# Fitting a nanobody to a Lysobacter TfoX domain protein

How can a binder cover greasy side chains while satisfying the charged groups beside them? That is the problem posed by this TfoX N-terminal domain-containing protein from Lysobacter, whose site mixes leucines and valines with arginines, an aspartate and glycine-containing loops.

Target sequence, possibly one domain of the protein: MPDSKPPRHIPRDGAFSGLSMPAVAHLLADGDRIVGGIARRYGEYALVLGGRVMASTESPGMAIAMLRHARVTLSSGPVPLSIDIAPDLQLPAMEEAASEGMELEAWLAALETERRERADGRGATRQ

Starting nanobody: EVQLVESGGGVVQPGGSLRLSCVASRIISNLVFMAWYRQTPGNQRDWLATIPNDGVAWYADSVKGRFTVSRDNAKNTVYLQMNSLRPEDTALYYCRDIINDYWGQGTLVTVSS

Backbone model:
Amino acid sequence: MPDSKPPRHIPRDGAFSGLSMPAVAHLLADGDRIVGGIARRYGEYALVLGGRVMASTESPGMAIAMLRHARVTLSSGPVPLSIDIAPDLQLPAMEEAASEGMELEAWLAALETERRERADGRGATRQ
Amino acid sequence: EVQLVESGGGVVQPGGSLRLSCVASRIISNLVFMAWYRQTPGNQRDWLATIPNDGVAWYADSVKGRFTVSRDNAKNTVYLQMNSLRPEDTALYYCRDIINDYWGQGTLVTVSS
Repeated sequence: MPDSKPPRHIPRDGAFSGLSMPAVAHLLADGDRIVGGIARRYGEYALVLGGRVMASTESPGMAIAMLRHARVTLSSGPVPLSIDIAPDLQLPAMEEAASEGMELEAWLAALETERRERADGRGATRQ
Repeated sequence: EVQLVESGGGVVQPGGSLRLSCVASRIISNLVFMAWYRQTPGNQRDWLATIPNDGVAWYADSVKGRFTVSRDNAKNTVYLQMNSLRPEDTALYYCRDIINDYWGQGTLVTVSS
């Protein structure tokens, strides 16, 4: 019998893989089911939930922060979602934190604060 | 802003079934994750199930196997099918757009003989 692998293609209207972008992190529900993640394309990181691009950023740390927020938001109640982060995202995020003089977790906490401020002031320019 | 309106609540006997509906005021296919919650007086809202736009839901252990969530994007509606109802399922039931944190007003389900 062939080995059971996650399909490369899930129905396009709800599938992460339907975006033709390499995943560098997954958000997992109910065991191993992919419900979102971070895709990498053209020097950017895109947050994908339910096969739809929700946001993008050039910052690998911000990508992780956004994914962690999505996990918390979608993990209502006692059913935890999990995150699986590939080295292709983890290592650049650690390098970014180091360039800010921080350990990764401290840097991610600072970025979560920034993410919250952007969400509250949607459309505001910070640069 | 989206308005969410739940309906279909009522009184049923133990072992009975009921289907709740949640109608959204704008195109529901843009609401990536919809969820059902319930609340008893004096308690926090309990999460029951989440359904993404691809239609494959996941459930709280307390309702897994008895409740089924589905969505009909053409009707801008999310459904909660409740089977094998028990008195402890008596609650006010809410739907929610998780990402945007919009809630409906709730629909009351009472399970009693």

Numbering runs sequentially along each chain, without an antibody scheme. Every structure and binding change here is a computed prediction, unconfirmed by measurement. Each step edits the binder and is compared with the best design so far.

## Step 1

What do F33->L in CDR1 and Y59->K in CDR2 do together?

Result: The pair is predicted to bind far worse. Beforehand, F33 lies against target L49 and L74, while Y59 only grazes target V79. The variant has no reliable pose, and the blame cannot be divided.

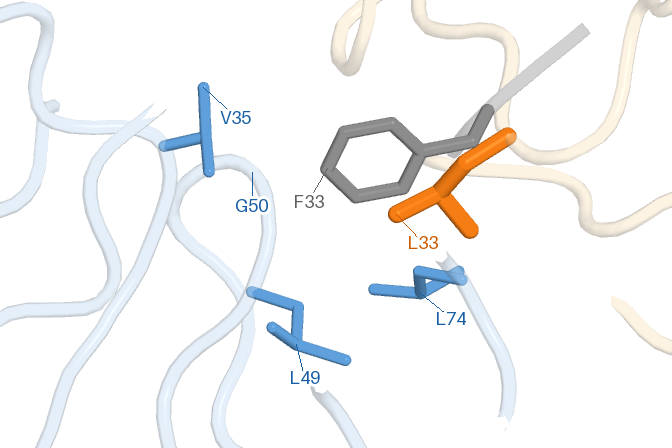
F33->L near target L49 and L74, with the old side chain gray, the new one orange and target residues blue. Each close-up shows one of several predicted models, with close polar atoms joined by dashes; some don't hold up in repeat predictions, and the text doesn't count them.

## Step 2

What does F33->L do alone?

Result: It is expected to hurt greatly, again leaving no dependable pose. Leucine is hydrophobic too, so the target's L49 and L74 probably need the broad face or reach of the ring. This edit could account for step 1 by itself.

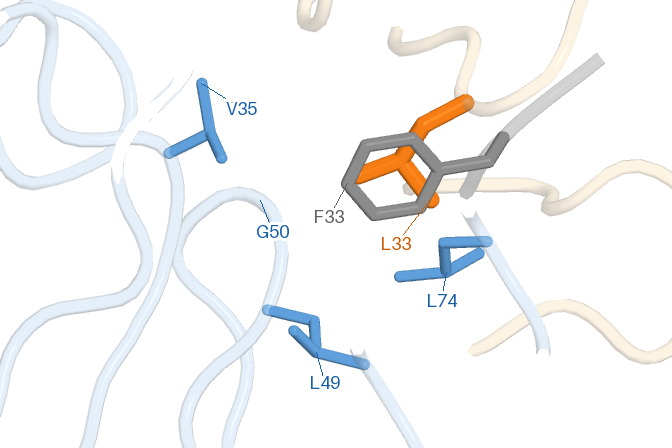
F33->L beside target V35, L49, G50 and L74.

## Step 3

How does W58->E in CDR2 fare?

Result: The variant is predicted to bind far more weakly and cannot be placed with confidence. W58 covers target A29, V35 and L81. Glutamate brings a charge to that nonpolar patch, where shedding its water is likely costly.

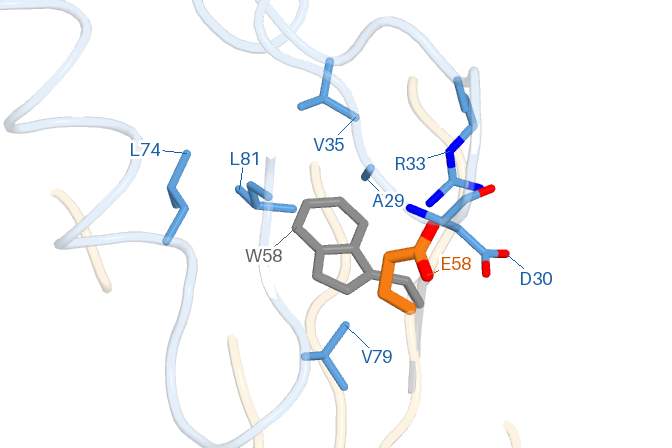
W58->E, laid onto the earlier pose, near target A29, V35 and L81.

## Step 4

What about W58->I?

Result: This too is expected to hurt badly, with no trustworthy pose. Isoleucine is greasy but short and branched, and probably cannot span target A29, V35 and L81 as tryptophan does. The starting design stays.

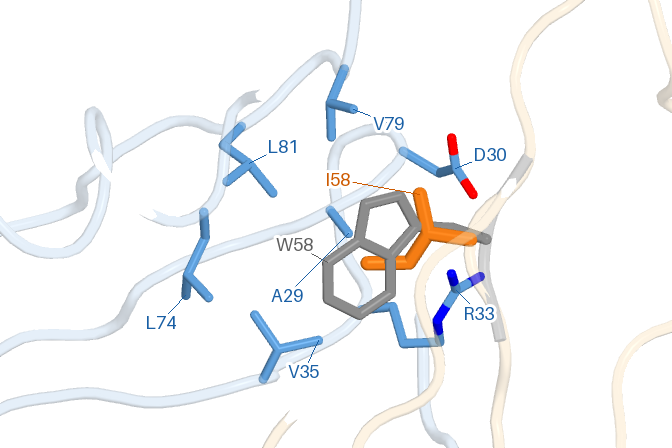
W58->I near target A29, V35 and L81.

## Step 5

What follows from V32->Y in CDR1 with V56->T in CDR2?

Result: The design is predicted to bind much worse. V32 rests against target L49 and R52, while V56 touches target R33 and hydrogen-bonds to it through the backbone. No clear pose remains. Tyrosine may crowd its site, but neither edit is isolated.

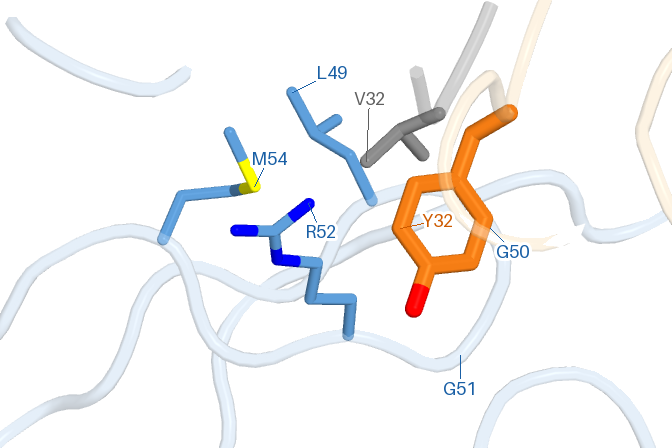
V32->Y near target L49, G50 and R52.

## Step 6

How do P52->I and W58->Y, both in CDR2, affect the design?

Result: They are predicted to make it bind better, and both are carried forward. P52 has no steady contact, whereas I52 brushes target A29, R33, V35 and V79. Y58 trades tryptophan's nonpolar contacts for hydrogen bonds to target D30 and R33, and lies against D30, V79 and P80. Tyrosine plausibly suits this boundary because it pairs a ring with a hydroxyl, though the edits share the credit.

The pose also shifts. Binder S29 gains a hydrogen bond to target R52, F33 moves from target L49 toward V79 and L81, and binder Y37 and W47 leave target S76.

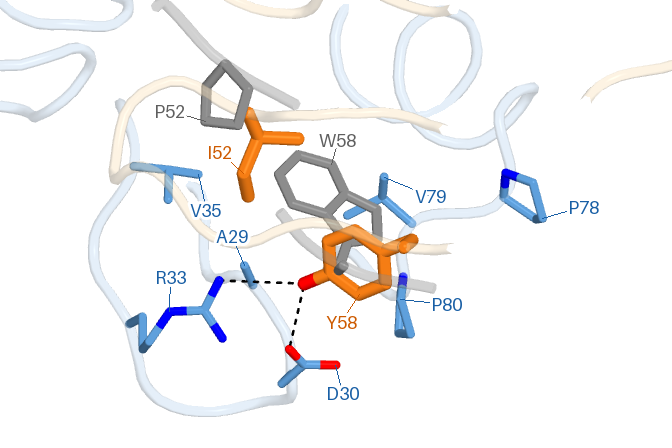
W58->Y and P52->I among target A29, D30, R33, V35, V79 and P80.

## Step 7

What happens with S29->G in CDR1 and D54->Q in CDR2?

Result: The variant is predicted to bind far more weakly and has no credible pose. Glycine removes the hydroxyl available to bond with target R52, and neutral glutamine cannot keep the salt bridge from D54 to target R33. Either loss could matter.

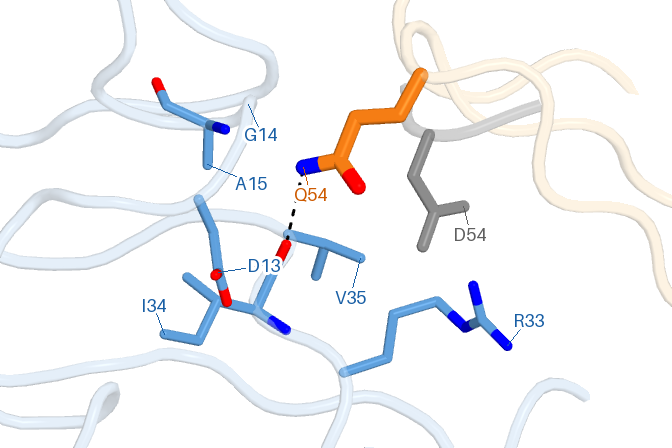
D54->Q near target R33, I34 and V35.

## Step 8

What do N30->Q in CDR1 and Y58->W do?

Result: They are expected to hurt. Q30 loses asparagine's faint contact with target G50 and R52. W58 touches target A29, R33, V35 and V79 and still hydrogen-bonds to D30, but not to R33. The pose shifts, and binder T50 loses its bond to the target's G77 backbone. Tyrosine may fit better, although the second edit clouds the comparison.

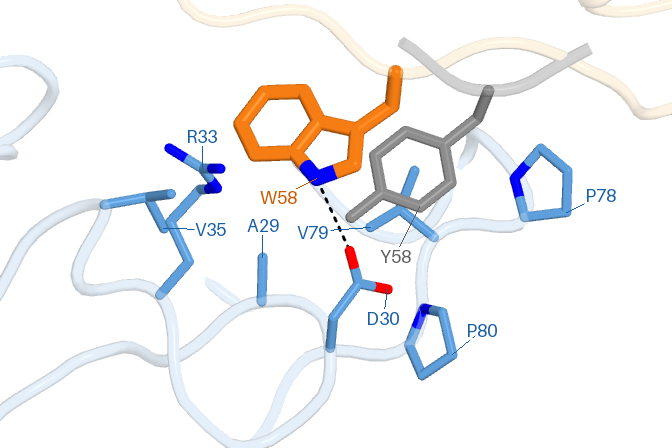
Y58->W near target A29, D30, R33, V35 and V79.

## Step 9

How does V32->E fare together with Y58->G?

Result: The pair is predicted to bind far worse, with no reliable pose. Glycine removes the ring and hydroxyl that engage target D30, R33, V79 and P80. Glutamate places a charge where valine skims target L49 and G50. Both are plausible costs.

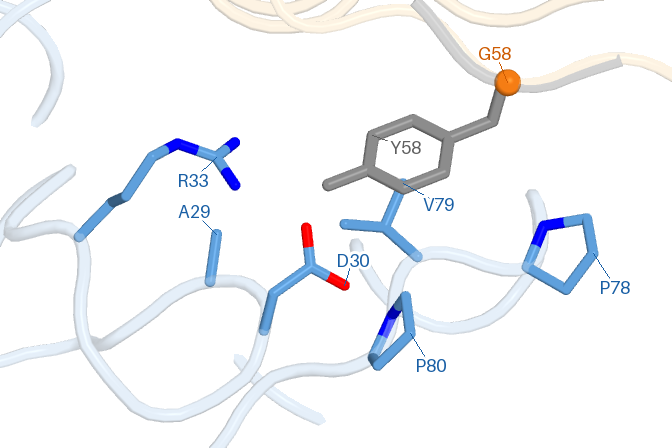
Y58->G, laid onto the earlier pose, near target D30, R33, V79 and P80.

## Step 10

What comes of N53->L in CDR2 with Y58->F?

Result: A large drop in binding is predicted. F58 touches target A29 and V79 but, lacking a hydroxyl, loses the bonds to D30 and R33. The pose shifts, position 53 moves from target G50 to R52, and binder S29 loses its bond to R52. The hydroxyl looks important, though L53 may contribute.

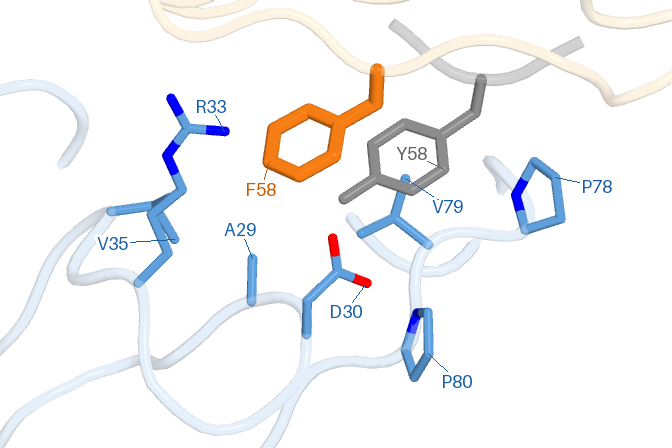
Y58->F near target A29, D30, R33 and V79.

## Step 11

What is the effect of I99->G in CDR3?

Result: It is expected to hurt severely, and the binder has no convincing placement. I99 nestles against target L49 and L74. Glycine probably leaves those leucines uncovered and may also loosen the loop.

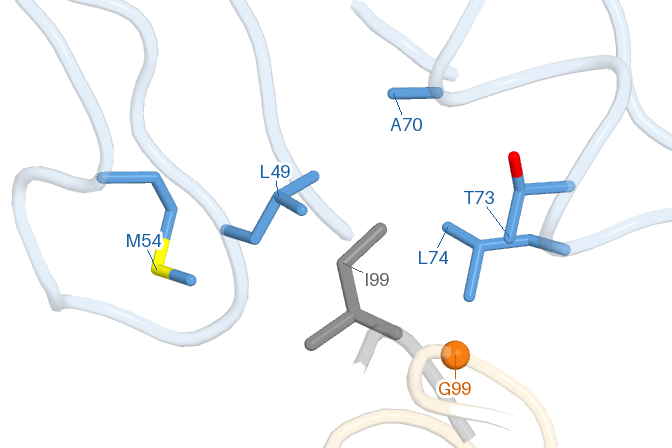
I99->G near target L49, M54 and L74.

## Step 12

What does V32->L do?

Result: The variant is predicted to bind more tightly and becomes the best design so far. Valine only skims target L49 and G50, while the longer leucine settles against G50, perhaps filling a gap. However, binder F33 loses target V79 and L81, and binder T50 loses V79, so the contacts explain the gain only partly.

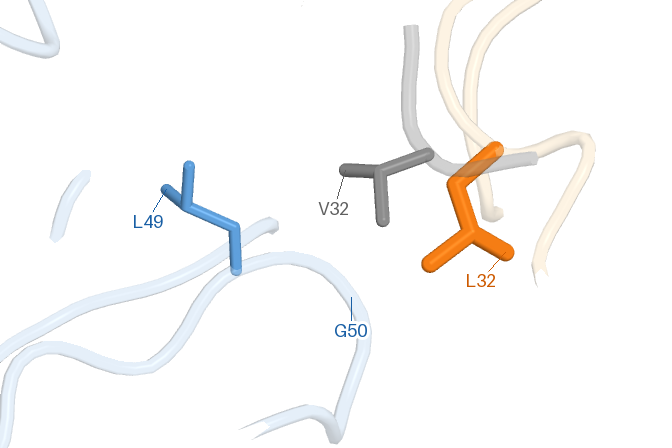
V32->L beside target L49 and G50.

## Step 13

How does N30->Q fare alone?

Result: Predicted binding is about the same, and N30 stays. The longer amide makes fuller contact with target R52, and binder I99 picks up target L74, without evident benefit. This points to Y58->W as the likelier cost in step 8, although the background now differs.

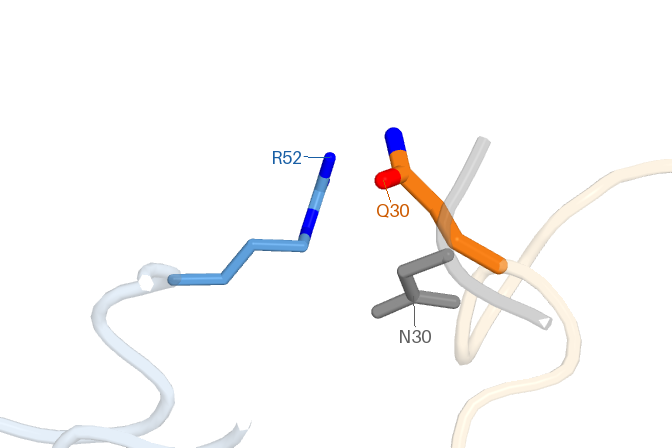
N30->Q beside target R52.

## Step 14

What does F33->L do in the current background?

Result: It is again predicted to bind far worse, without a dependable pose. F33 now sits between target V35 and L74. Its neighbors have changed since step 2, yet leucine still appears unable to replace the ring.

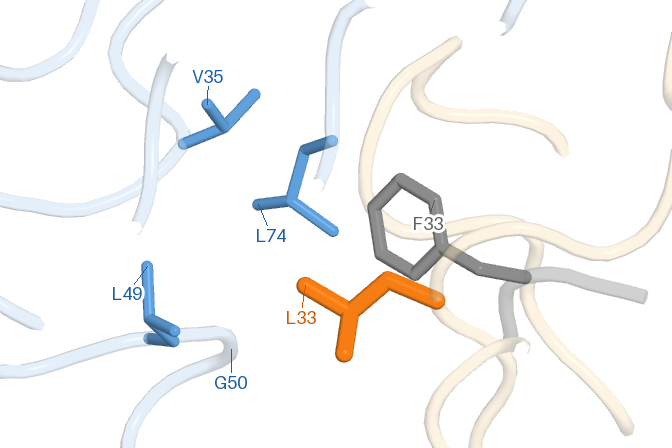
F33->L near target V35, L49, G50 and L74.

## Step 15

What happens with N53->F?

Result: The edit is expected to help and is carried forward. F53 keeps asparagine's contacts with target V35 and G50 and extends to G14 and A15. These small loop residues plausibly leave room for a flat ring to lie close. Binder N30 and L32 also gain contact with target R52.

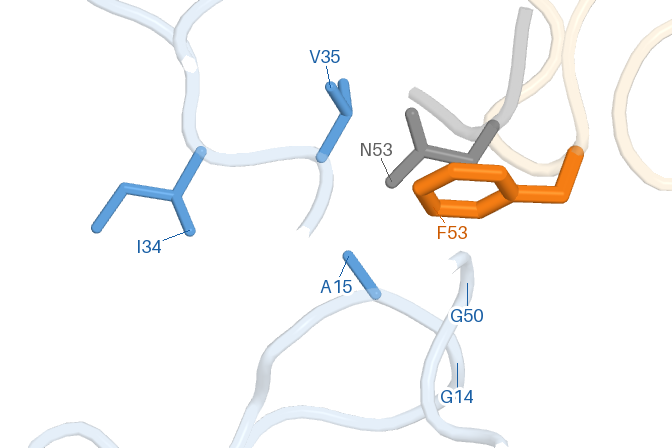
N53->F near target G14, A15, V35 and G50.

## Step 16

How do N30->L and F53->L fare together?

Result: They are predicted to bind much more weakly. L30 still touches target R52 but cannot hydrogen-bond to it as N30 does. L53 keeps target V35 and G50 but falls short of G14 and A15, and binder L32 loses R52. The two edits' costs cannot be separated.

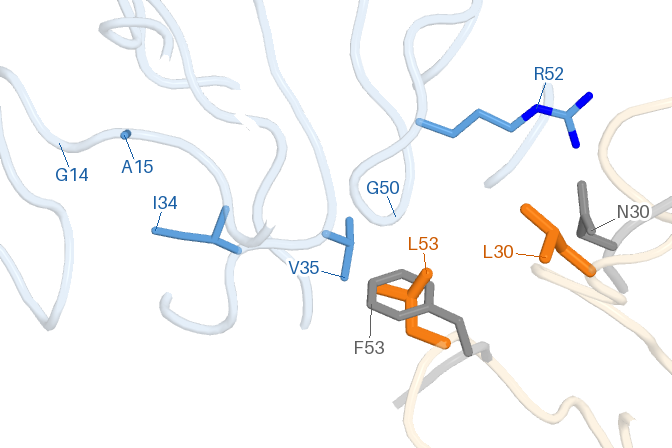
F53->L and N30->L near target G14, A15, V35, G50 and R52.

## Step 17

What follows from N30->Y with Y58->L?

Result: The pair is expected to hurt greatly, and no clear pose emerges. Leucine cannot make the hydrogen bonds from Y58 to target D30 and R33, while a bulky tyrosine may disturb the bond from position 30 to target R52.

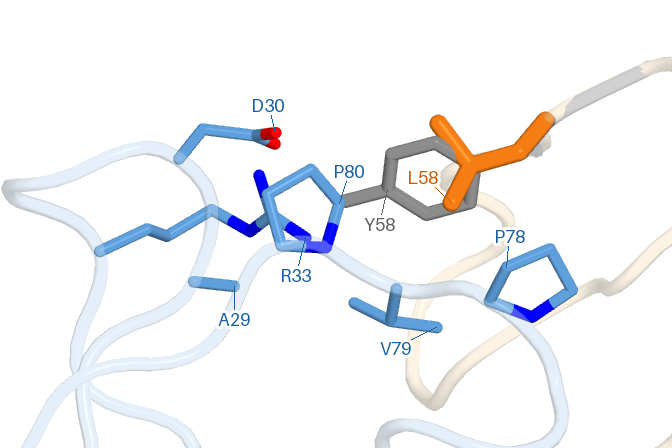
Y58->L, laid onto the earlier pose, near target D30, R33, V79 and P80.

## Step 18

What does Y58->A do?

Result: It is predicted to bind far worse. Alanine reaches only target P78, giving up D30, R33, V79 and P80. Binder W47 gains target G77, but binder T50 loses its bond to that residue's backbone. This single edit shows how much the model relies on the tyrosine side chain.

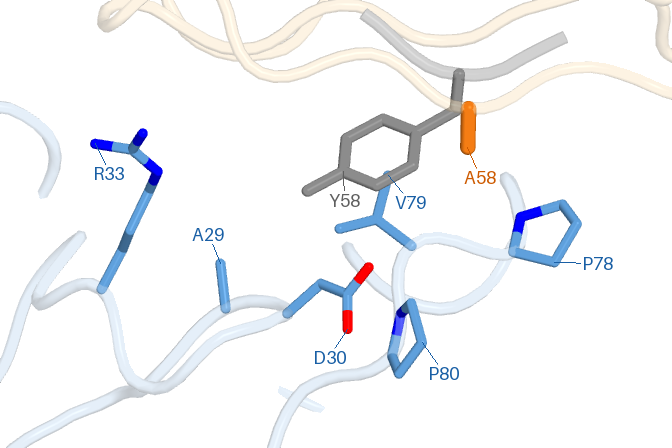
Y58->A near target D30, R33, P78, V79 and P80.

## Step 19

What is the effect of N100->H in CDR3?

Result: Predicted binding is essentially unchanged, so N100 stays. Asparagine has no steady target contact and histidine only brushes target M54, suggesting that this position lies at the rim.

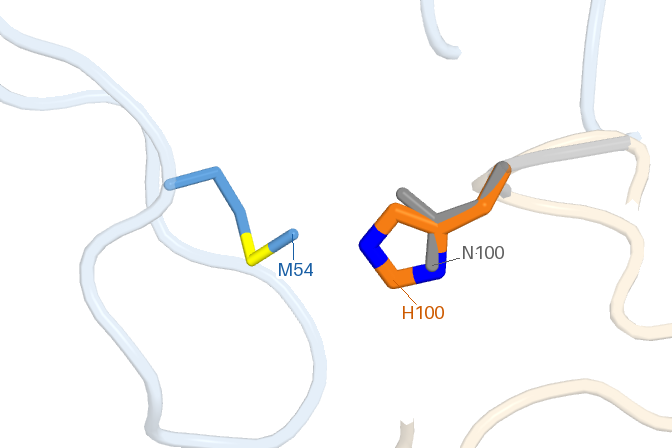
N100->H beside target M54.

## The final design

The best design overall comes from step 15 and carries V32->L, P52->I, N53->F and W58->Y. It is predicted to bind far better than the start, with a confidently modelled interface.

Final sequence: EVQLVESGGGVVQPGGSLRLSCVASRIISNLLFMAWYRQTPGNQRDWLATIIFDGVAYYADSVKGRFTVSRDNAKNTVYLQMNSLRPEDTALYYCRDIINDYWGQGTLVTVSS

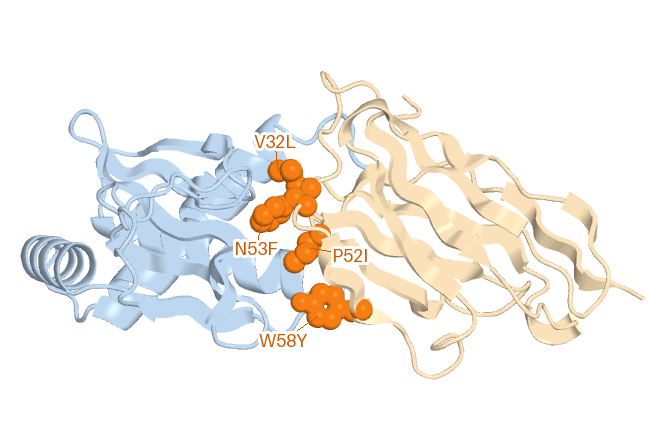
The final complex, with the target pale blue, the binder pale orange and side chains that differ from the start as orange spheres.

## What this target wants

The predictions favor aromatic side chains at three binder positions. F33 covers target V35 and L74, and F53 reaches target G14, A15, V35 and G50. Y58 lies against target V79 and P80 while hydrogen-bonding to D30 and R33. Aliphatic bulk is favored at binder L32, beside target R52, and I99, against target L49.

Polar partners surround these contacts in the model: binder N30 bonds to target R52, D54 to R33, T50 to the G77 backbone and R96 to S76. Binder W47, V56 and I98 add contact with target P78, R33 and T73/L74 respectively. None of these is shown to be essential by a single edit.

The predictions argue against leucine at binder position 33, glycine at 99, and small, aliphatic or acidic residues at 58. Paired edits also caution against losing the charge at 54 or the ring at 53. Above all, they favor rings that span the nonpolar patches, with a hydroxyl where that surface meets the target's charges.